Designing a minibinder for a Golgi to ER traffic protein 4-like protein

A tyrosine projects from one of the target's helices, in a site that mixes hydrophobic and charged side chains. The target is the Golgi to ER traffic protein 4-like protein from Phaseoleae, possibly just one domain of it. All structures and outcomes here are computed, and experiments might show something different.

Target: MSRQRSKRAELPPAQENIEKLEKVVNEGNYYGAQQIYKSISARYVSAERYSEALDILHSGACIQLSHAQVTCGAELALLFVETLGKGKIPYDDEILDRLKKIYKLFPRVPLPQHLWDVDDMQQLSENIGNAKTRVEGCSSFLKAAIK

Starting binder: QDYKEIIREIFEEFLEELEEYYPQAKEALKKLKEKEDEEEKEKQEKLTKIIQELFKIIKELKEILD

Backbone model:
């Protein structure tokens, strides 16, 4: 009658969620995946399963950034750093490599001399917006990481 | 220890990128104002805001590295 929940089945290993969410992102559902990344990582944090929260957040940041979803990726990157703090995770070589990977996946800031050669006003506006997003997102991520 | 040095290297790489971009953005704004400025006013404002934000972030990063 009542739903019997095994006390061992509250949260699956992070790898199952990572594989599902990467499929969702690869199918182009970036915002749907984003909400699930945030929700599931918060559940891992609440359960004090910090390693698994870190895995899902890192995977999400990397794949969103690789699809040029900078706003989504930056948000997950900030949550990754926050989770390092909450779990008091030491910055060992593995963590540093993961931070560096996130940094390198941010799109490059467009070179301004190419702004002059663009006759398409829409392209110019996009270049300006991308530079702003890169500067703001990457700066926030790095400032959080050094604390 | 080694982690602080690695983080500092990432910061220096980012600062180097921004310091390369900043003067080029200022030159681009100058040239944009010399061309067809009336229709380009919105783009000038967006670029001006980016230049102001770059200056602020560069200053903050230099303070962190000091």
């Amino acid at each position: 009658m009542s739903r019997q929940r095994s006390k061992r089945a509250e949260l699956p290993p992070a790898q199952e969620n990572i594989e599902k969410l990467e499929k969702v992102v690869n199918e182009g559902n970036y915002y749907g995946a984003q909400q699930i990344y945030k929700s599931i990582s918060a559940r891992y944090v609440s359960a004090e399963r910090y390693s698994e929260a870190l895995d899902i957040l890192h995977s999400g940041a990397c794949i969103q950034l690789s699809h040029a979803q900078v706003t989504c990726g930056a948000e997950l990157a900030l949550l990754f750093v926050e989770t390092l703090g909450k779990g008091k995770i030491p910055y060992d070589d593995e963590i540093l490599d993961r931070l560096k990977k996130i940094y390198k996946l941010f799109p490059r800031v467009p070179l301004p001399q190419h702004l002059w050669d663009v006759d398409d006003m829409q392209q110019l506006s996009e270049n300006i917006g991308n530079a702003k997003t890169r500067v703001e997102g990457c700066s926030s991520f790095l400032k959080a990481a050094i604390k | 220890q080694d982690y602080k040095e690695i983080i500092r290297e990432i910061f220096e790489e980012f600062l180097e990128e921004l310091e390369e971009y900043y003067p080029q953005a200022k030159e681009a704004l100058k040239k944009l104002k010399e061309k067809e400025d009336e229709e380009e006013k919105e783009k000038q404002e967006k670029l001006t805001k980016i230049i102001q934000e770059l200056f602020k972030i560069i200053k903050e990063l230099k303070e962190i590295l000091d």

The binder has two helices and 66 residues, so any residue numbered above 66 is the target's. Each variant is made from the working design, the best so far.

Variant 1. In the binder's first helix, Ile7 rests against the target's Tyr91, Leu96 and Ile146, and Leu32 against Trp116. How does I7T with L32A stack up against the starting design? Prediction: roughly level, so the start remains the working design. Thr7 only grazes Leu96 and Ile146, and Ala32 loses contact. New contacts, from Phe14 to Val135 and from Tyr21 to Leu115 and Trp116, may compensate.

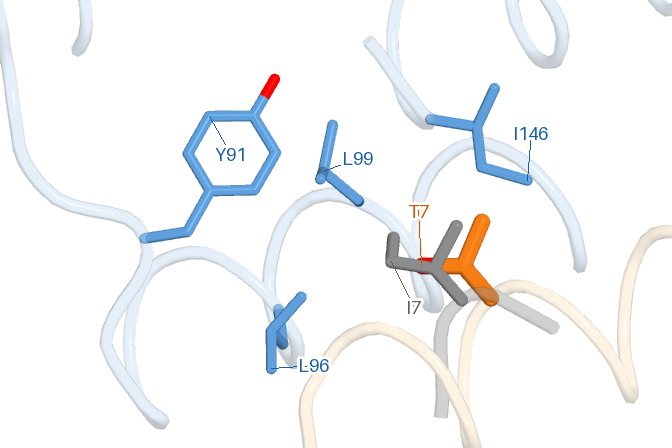
I7T near Tyr91, Leu96 and Ile146, with the old side chain gray, the new one orange and target residues blue. In every panel, a dashed line is a polar contact in that particular model; the text follows the consensus of the predictions, so the two can differ.

Variant 2. Also in the first helix, Ile10 meets Lys100, Tyr103 and Leu142, while Ala28 meets Trp116. Is I10L with A28L worth synthesizing for tighter binding? Prediction: yes, likely, and both mutations are kept. Leu10 retains the same partners, Leu28 brushes Leu115, and Phe14 gains Val135. Leucine favors helices and may fit better, but neither mutation is tested alone.

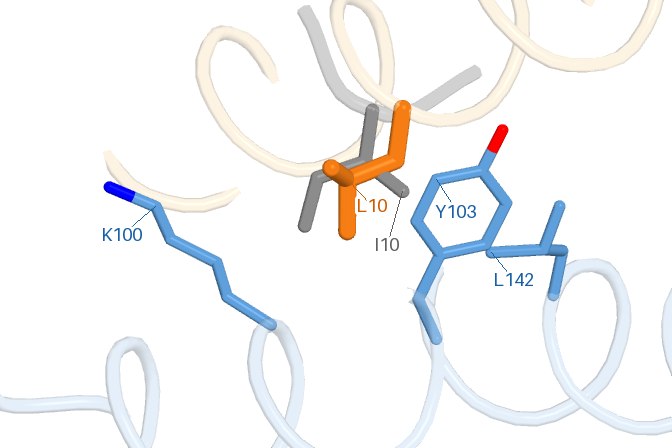
I10L beside Lys100, Tyr103 and Leu142.

Variant 3. Leu10 sits against Lys100, Tyr103 and Leu142, Lys35 skims Val118, and the second helix's Ile64 meets Lys143 and Ile146. What do L10A, K35S and I64V do to affinity? Prediction: they lower it sharply. The model cannot place this binder reliably. All three side chains shrink, and lost hydrophobic bulk at position 10 is a plausible cause.

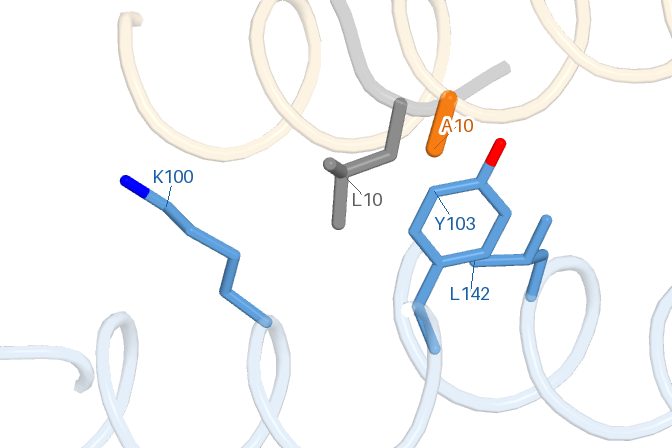
L10A with Lys100, Tyr103 and Leu142.

Variant 4. Phe14 contacts Tyr103, Val135, Cys138, Ser139 and Leu142. Lys43, in the second helix, meets Met121, while Lys46 and the loop residue Asp2 lack lasting partners. How does the combination D2S, F14L, K43T and K46Y compare with the working design? Prediction: ahead, and all four carry forward. Leu14 keeps Cys138, Ser139 and a backbone hydrogen bond to Tyr103. Thr43 retains Met121, Tyr46 grazes Ser125 and Gly129, and Ser2 stays free. A smaller residue at 14 may let the helix reseat, since Ile7 gains Leu142 and Ala25 gains Ile128.

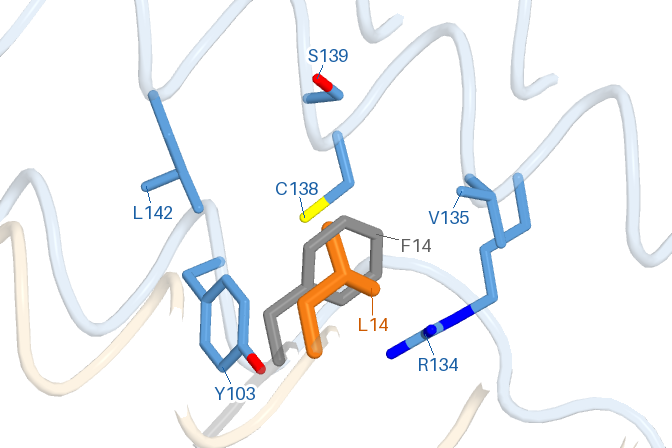
F14L among Tyr103, Val135, Cys138, Ser139 and Leu142.

Variant 5. Tyr3, at the start of the first helix, leans on Tyr91 and Leu96, and Ile57, in the second, on Val135. Is Y3R with I57V worth making? Prediction: no, it probably binds worse. Arg3 keeps Tyr91 and hydrogen-bonds to the backbone of Ala145 and Lys147, while Val57 keeps Val135. Lys4 loses Ile146, but the contacts do not clearly explain the decline.

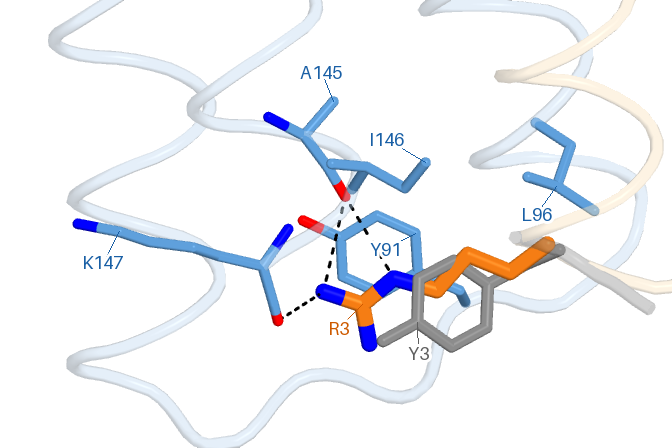
Y3R near Tyr91, Ala145 and Lys147.

Variant 6. Tyr3 touches Tyr91 and Leu96, and the second helix's Glu60 forms a salt bridge with Lys143. What happens to affinity with Y3I and E60L? Prediction: it falls steeply. Ile3 keeps both partners, but Leu60 has none, and Ala25 and Leu47 lose Ile128. Leucine cannot pair with lysine's charge, so the broken bridge is a likely contributor.

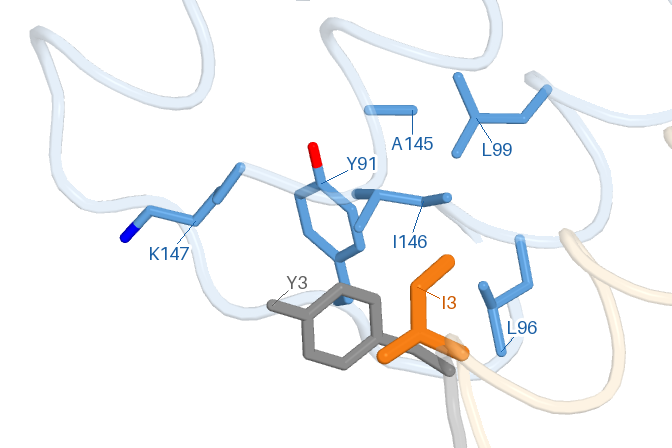
Y3I beside Tyr91 and Leu96.

Variant 7. Tyr3 lies against Tyr91 and Leu96, and Ile7 against Leu142 and Ile146. Where does Y3E with I7L stand against the working design? Prediction: far behind. Glu3 retains both neighbors, while Leu7 trades Leu142 for Ala145. An acid may suit this hydrophobic patch poorly, or leucine's different branching may loosen the fit.

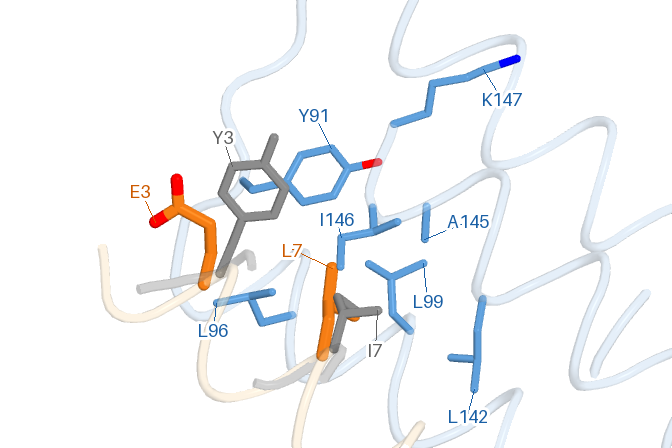
Y3E and I7L near Tyr91, Leu96, Leu142 and Ile146.

Variant 8. Gln24, in the first helix, lies along the target loop at Leu111, Pro112 and Gln113, and Ile57 touches Val135. Would Q24T with I57V repay synthesis? Prediction: probably not, as binding looks unchanged. Thr24 lightly touches Leu111, Leu115 and Ile128, and Val57 skims Val135, Glu136 and Ser139. A new hydrogen bond from Glu13 to Tyr103 may offset the looser packing.

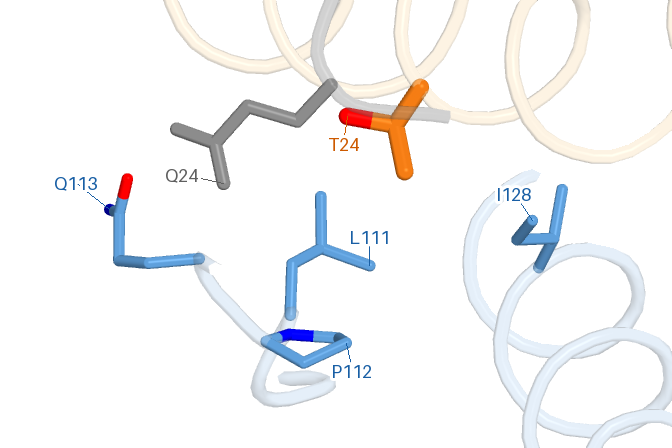
Q24T near Leu111, Pro112, Gln113 and Ile128.

Variant 9. Tyr3 contacts Tyr91 and Leu96, Ile57 contacts Val135, and Lys31, late in the first helix, has no regular partner. How do Y3R, K31E and I57V affect affinity? Prediction: they leave it about unchanged. Arg3 keeps Tyr91 and bonds to the Lys147 backbone, and Val57 stays on Val135. Glu31 hydrogen-bonds to His114 and the Leu115 backbone, which may recover what variant 5 loses.

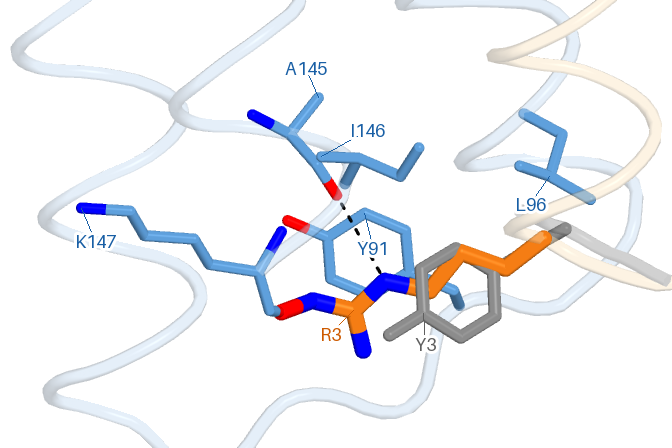
Y3R with Tyr91, Leu96 and Lys147.

Variant 10. Tyr3 meets Tyr91 and Leu96, and Gln24 meets Leu111, Pro112 and Gln113. Glu53, in the second helix, pairs with Lys132 but lies near the like-charged Glu136. How does the set Y3R, Q24T and E53A stack up? Prediction: ahead, and all three join the working design. Arg3 keeps both partners and bonds to the backbone of Ala145 and Lys147, Thr24 makes only light contacts, and Ala53 still touches Lys132. Relieving repulsion from Glu136 may outweigh the lost salt bridge, though no variant isolates E53A.

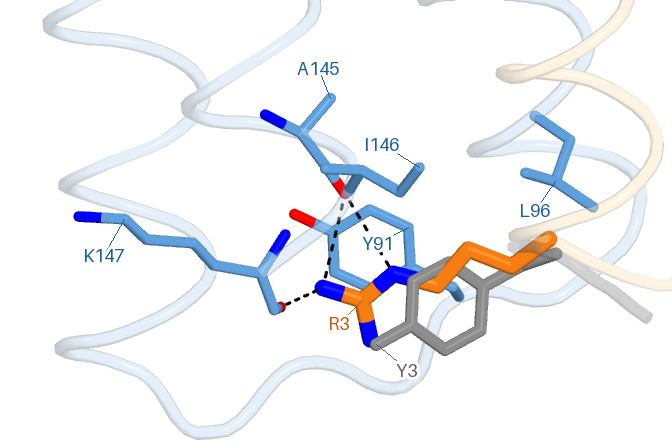
Y3R among Tyr91, Leu96, Ala145 and Lys147.

Variant 11. Thr24 grazes Leu111, Leu115 and Ile128, and Tyr46 now covers Gly129. Is T24Y with Y46S worth synthesizing? Prediction: probably not, since binding looks similar. Tyr24 settles against Leu111, Pro112, Leu115, Leu124 and Ile128 and bonds to the Pro112 backbone, but Ser46 loses contact. The gain on one helix may cancel the loss on the other.

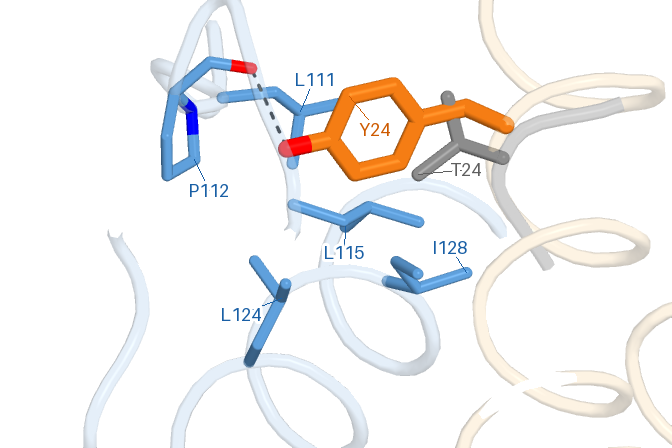
T24Y among Leu111, Pro112, Leu115, Leu124 and Ile128.

Variant 12. In the first helix, Ile6 touches Leu96 and Lys100, and Phe11 touches Leu142, Lys143 and Ile146. What do I6V and F11M do to affinity? Prediction: they raise it, and both are kept. Val6 and Met11 retain those partners, and Tyr21 gains a hydrogen bond to the Val109 backbone. Flexible methionine may adapt better than a rigid ring, but the contacts leave the cause open.

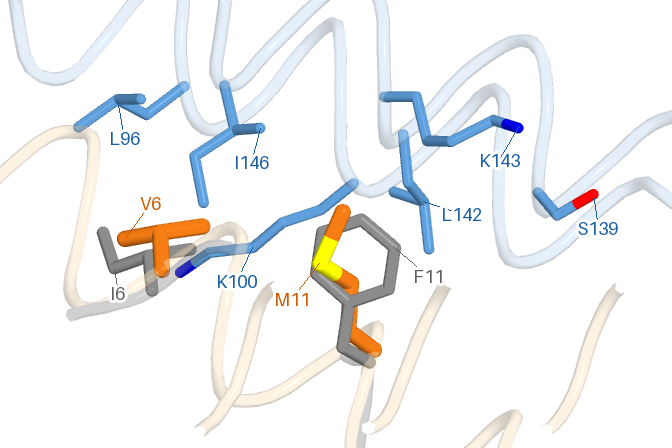
I6V and F11M near Leu96, Lys100, Leu142, Lys143 and Ile146.

Variant 13. Leu28 now nestles against Met121, Leu124, Ser125 and Ile128. In the second helix, Glu40 is free, Leu47 touches Ile128, and Ile57 touches Val135 and Glu136. How do L28F, E40R, L47F and I57L fare against the working design? Prediction: they fall behind. Phe28 keeps its partners, Arg40 stays free, Phe47 adds Ser125, and Leu57 swaps Glu136 for Ser139. Two rings may crowd Ile128, which Ala25 no longer reaches.

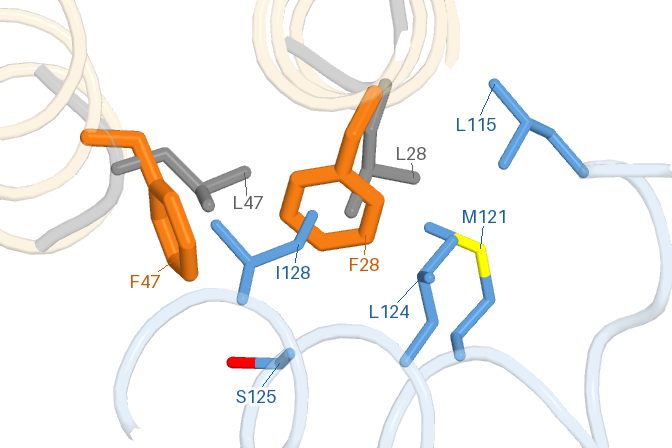
L28F and L47F around Met121, Leu124, Ser125 and Ile128.

Variant 14. Lys31 now rests on Met121, and Ile57 on Val135 and Glu136. Is K31E with I57V worth making? Prediction: no, it probably binds more weakly. Glu31 bonds to His114 and the Leu115 backbone, and Val57 touches Val135 and Ser139. Leu14 and Tyr21 both lose Val135, suggesting that the new bonds come at the expense of central packing.

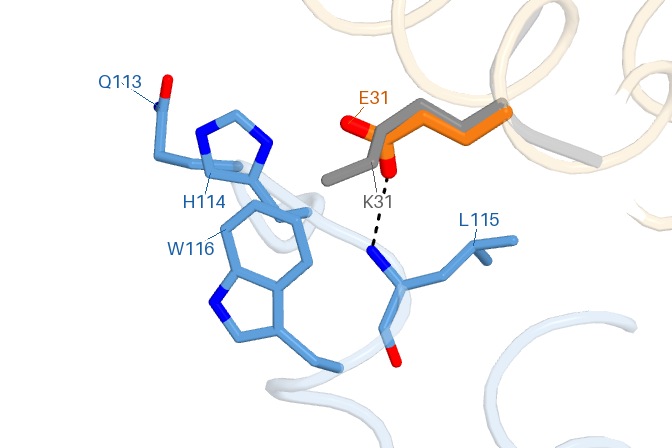
K31E near His114 and Leu115, with the old binder superimposed on the new pose.

Variant 15. Lys4, early in the first helix, skims Ile146, while Lys31 meets Met121 and Ile57 meets Val135 and Glu136. What do K4R, K31E and I57V do to affinity? Prediction: they lower it. Arg4 is as peripheral as lysine, Glu31 again bonds to His114 and Leu115, and Val57 keeps only Val135. Leu14 and Tyr21 again leave Val135, so the same explanation may apply.

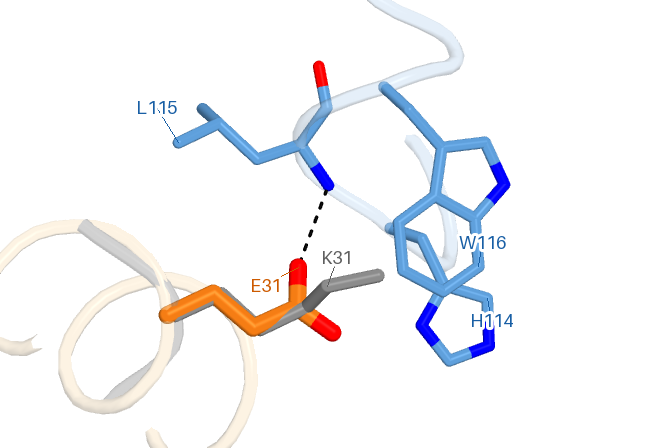
K31E near His114, Leu115 and Trp116, with the old binder overlaid on the new pose.

Variant 16. The first helix's Glu13 pairs with Arg108, and the second's Ile50 lies against Ile128 and Lys132. How does E13D with I50L compare with the working design? Prediction: behind it. Asp13 keeps the salt bridge and bonds to Tyr103, and Leu50 adds Gly129. However, Tyr21 loses its Val109 bond and Leu47 loses Ile128, which may outweigh those additions.

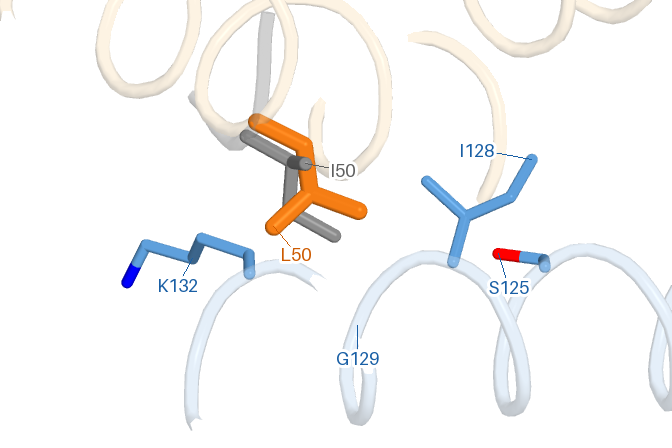
I50L beside Ile128, Gly129 and Lys132.

Variant 17. Arg3 touches Tyr91 and bonds to the Ala145 backbone, Lys31 meets Met121, and Glu17, midway along the first helix, bridges Arg108 and Arg134. Are R3Q, E17R and K31F together worth synthesizing? Prediction: no, binding is probably much weaker. Gln3 keeps only Tyr91, Phe31 grazes Val118, and Arg17 sits near Arg108. Turning attraction into repulsion at position 17 is the likeliest cause.

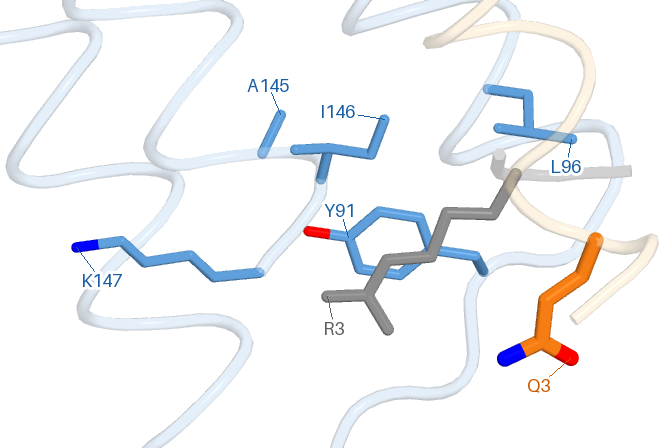
R3Q near Tyr91 and Ala145.

Variant 18. Arg3 contacts Tyr91 and Ala145, and Leu28 contacts Met121, Leu124, Ser125 and Ile128. What happens to affinity with R3S and L28R? Prediction: it drops. Ser3 touches Tyr91 and Leu96 without the backbone bond, and Arg28 leaves its patch for Trp116. That mostly hydrophobic surface probably accommodates a charge poorly.

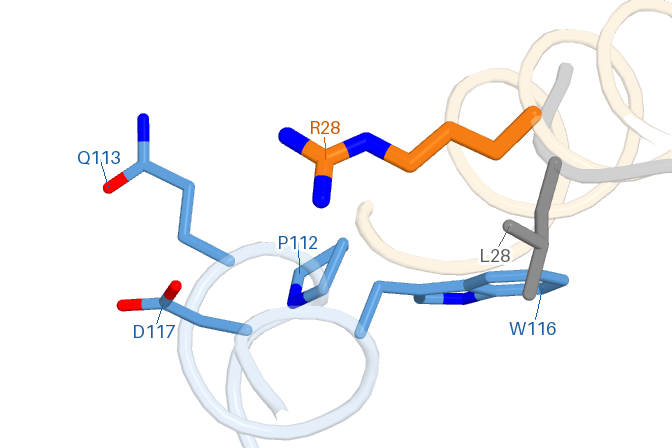
L28R near Trp116, with the old binder superimposed on the new pose.

Variant 19. Leu18, in the first helix, and Ile57 both touch Val135, and Ile57 also meets Glu136. How does L18V with I57V stack up? Prediction: roughly level, so neither is kept. Both valines still reach Val135, and Leu54 shifts onto it from Lys132, perhaps making up for the lost bulk.

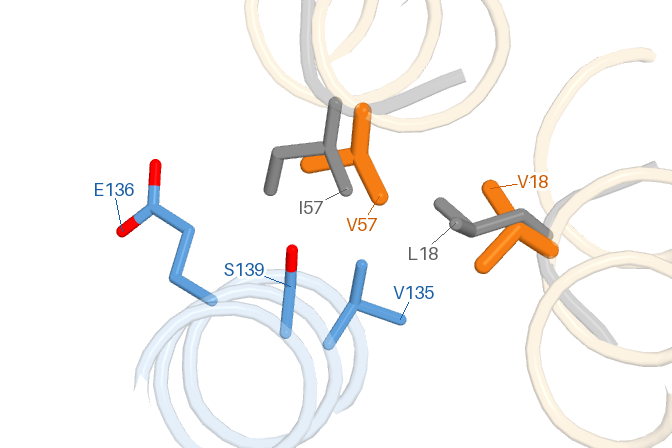
L18V and I57V near Val135, Glu136 and Ser139.

The best design overall is variant 12, carrying D2S, Y3R, I6V, I10L, F11M, F14L, Q24T, A28L, K43T, K46Y and E53A. It is predicted to bind far better than the start, with a confidently modelled interface.

Final binder: QSRKEVIRELMEELLEELEEYYPTAKELLKKLKEKEDEEEKETQEYLTKIIQALFKIIKELKEILD

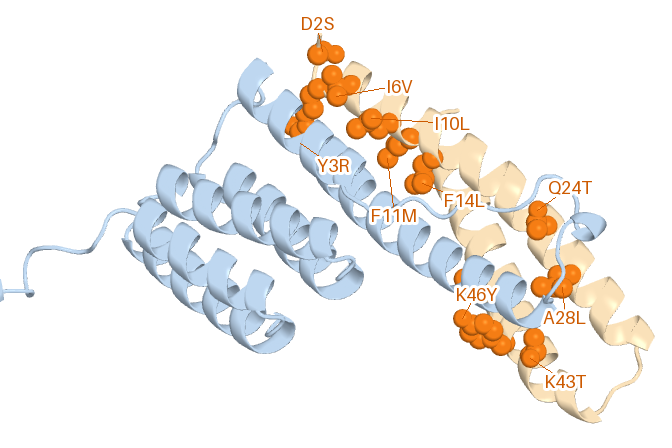
The final complex, with the target pale blue, the binder pale orange and side chains that differ from the start as orange spheres.

The predictions favor aliphatic and methionine side chains along the target's hydrophobic stretch. The binder's Ile7, Leu10 and Met11 gather around Leu142, Leu14, Leu18 and Ile57 around Val135, and Leu28, Leu47 and Ile50 around Ile128. Tyr21 adds a ring against Leu111 and Val135 and a hydrogen bond to the Val109 backbone.

Around this core, the predictions favor acids at binder positions 13, 17 and 60, facing Arg108, Arg134 and Lys143. They also accommodate arginine at 3, reaching the Ala145 backbone, and alanine at 53, near Glu136. They argue against shrinking position 10 to alanine, removing the acid at 17 or 60, charging position 28, crowding Ile128 with rings, or gaining peripheral bonds at the cost of packing around Val135. Because every variant combines mutations, each of these preferences is an inference.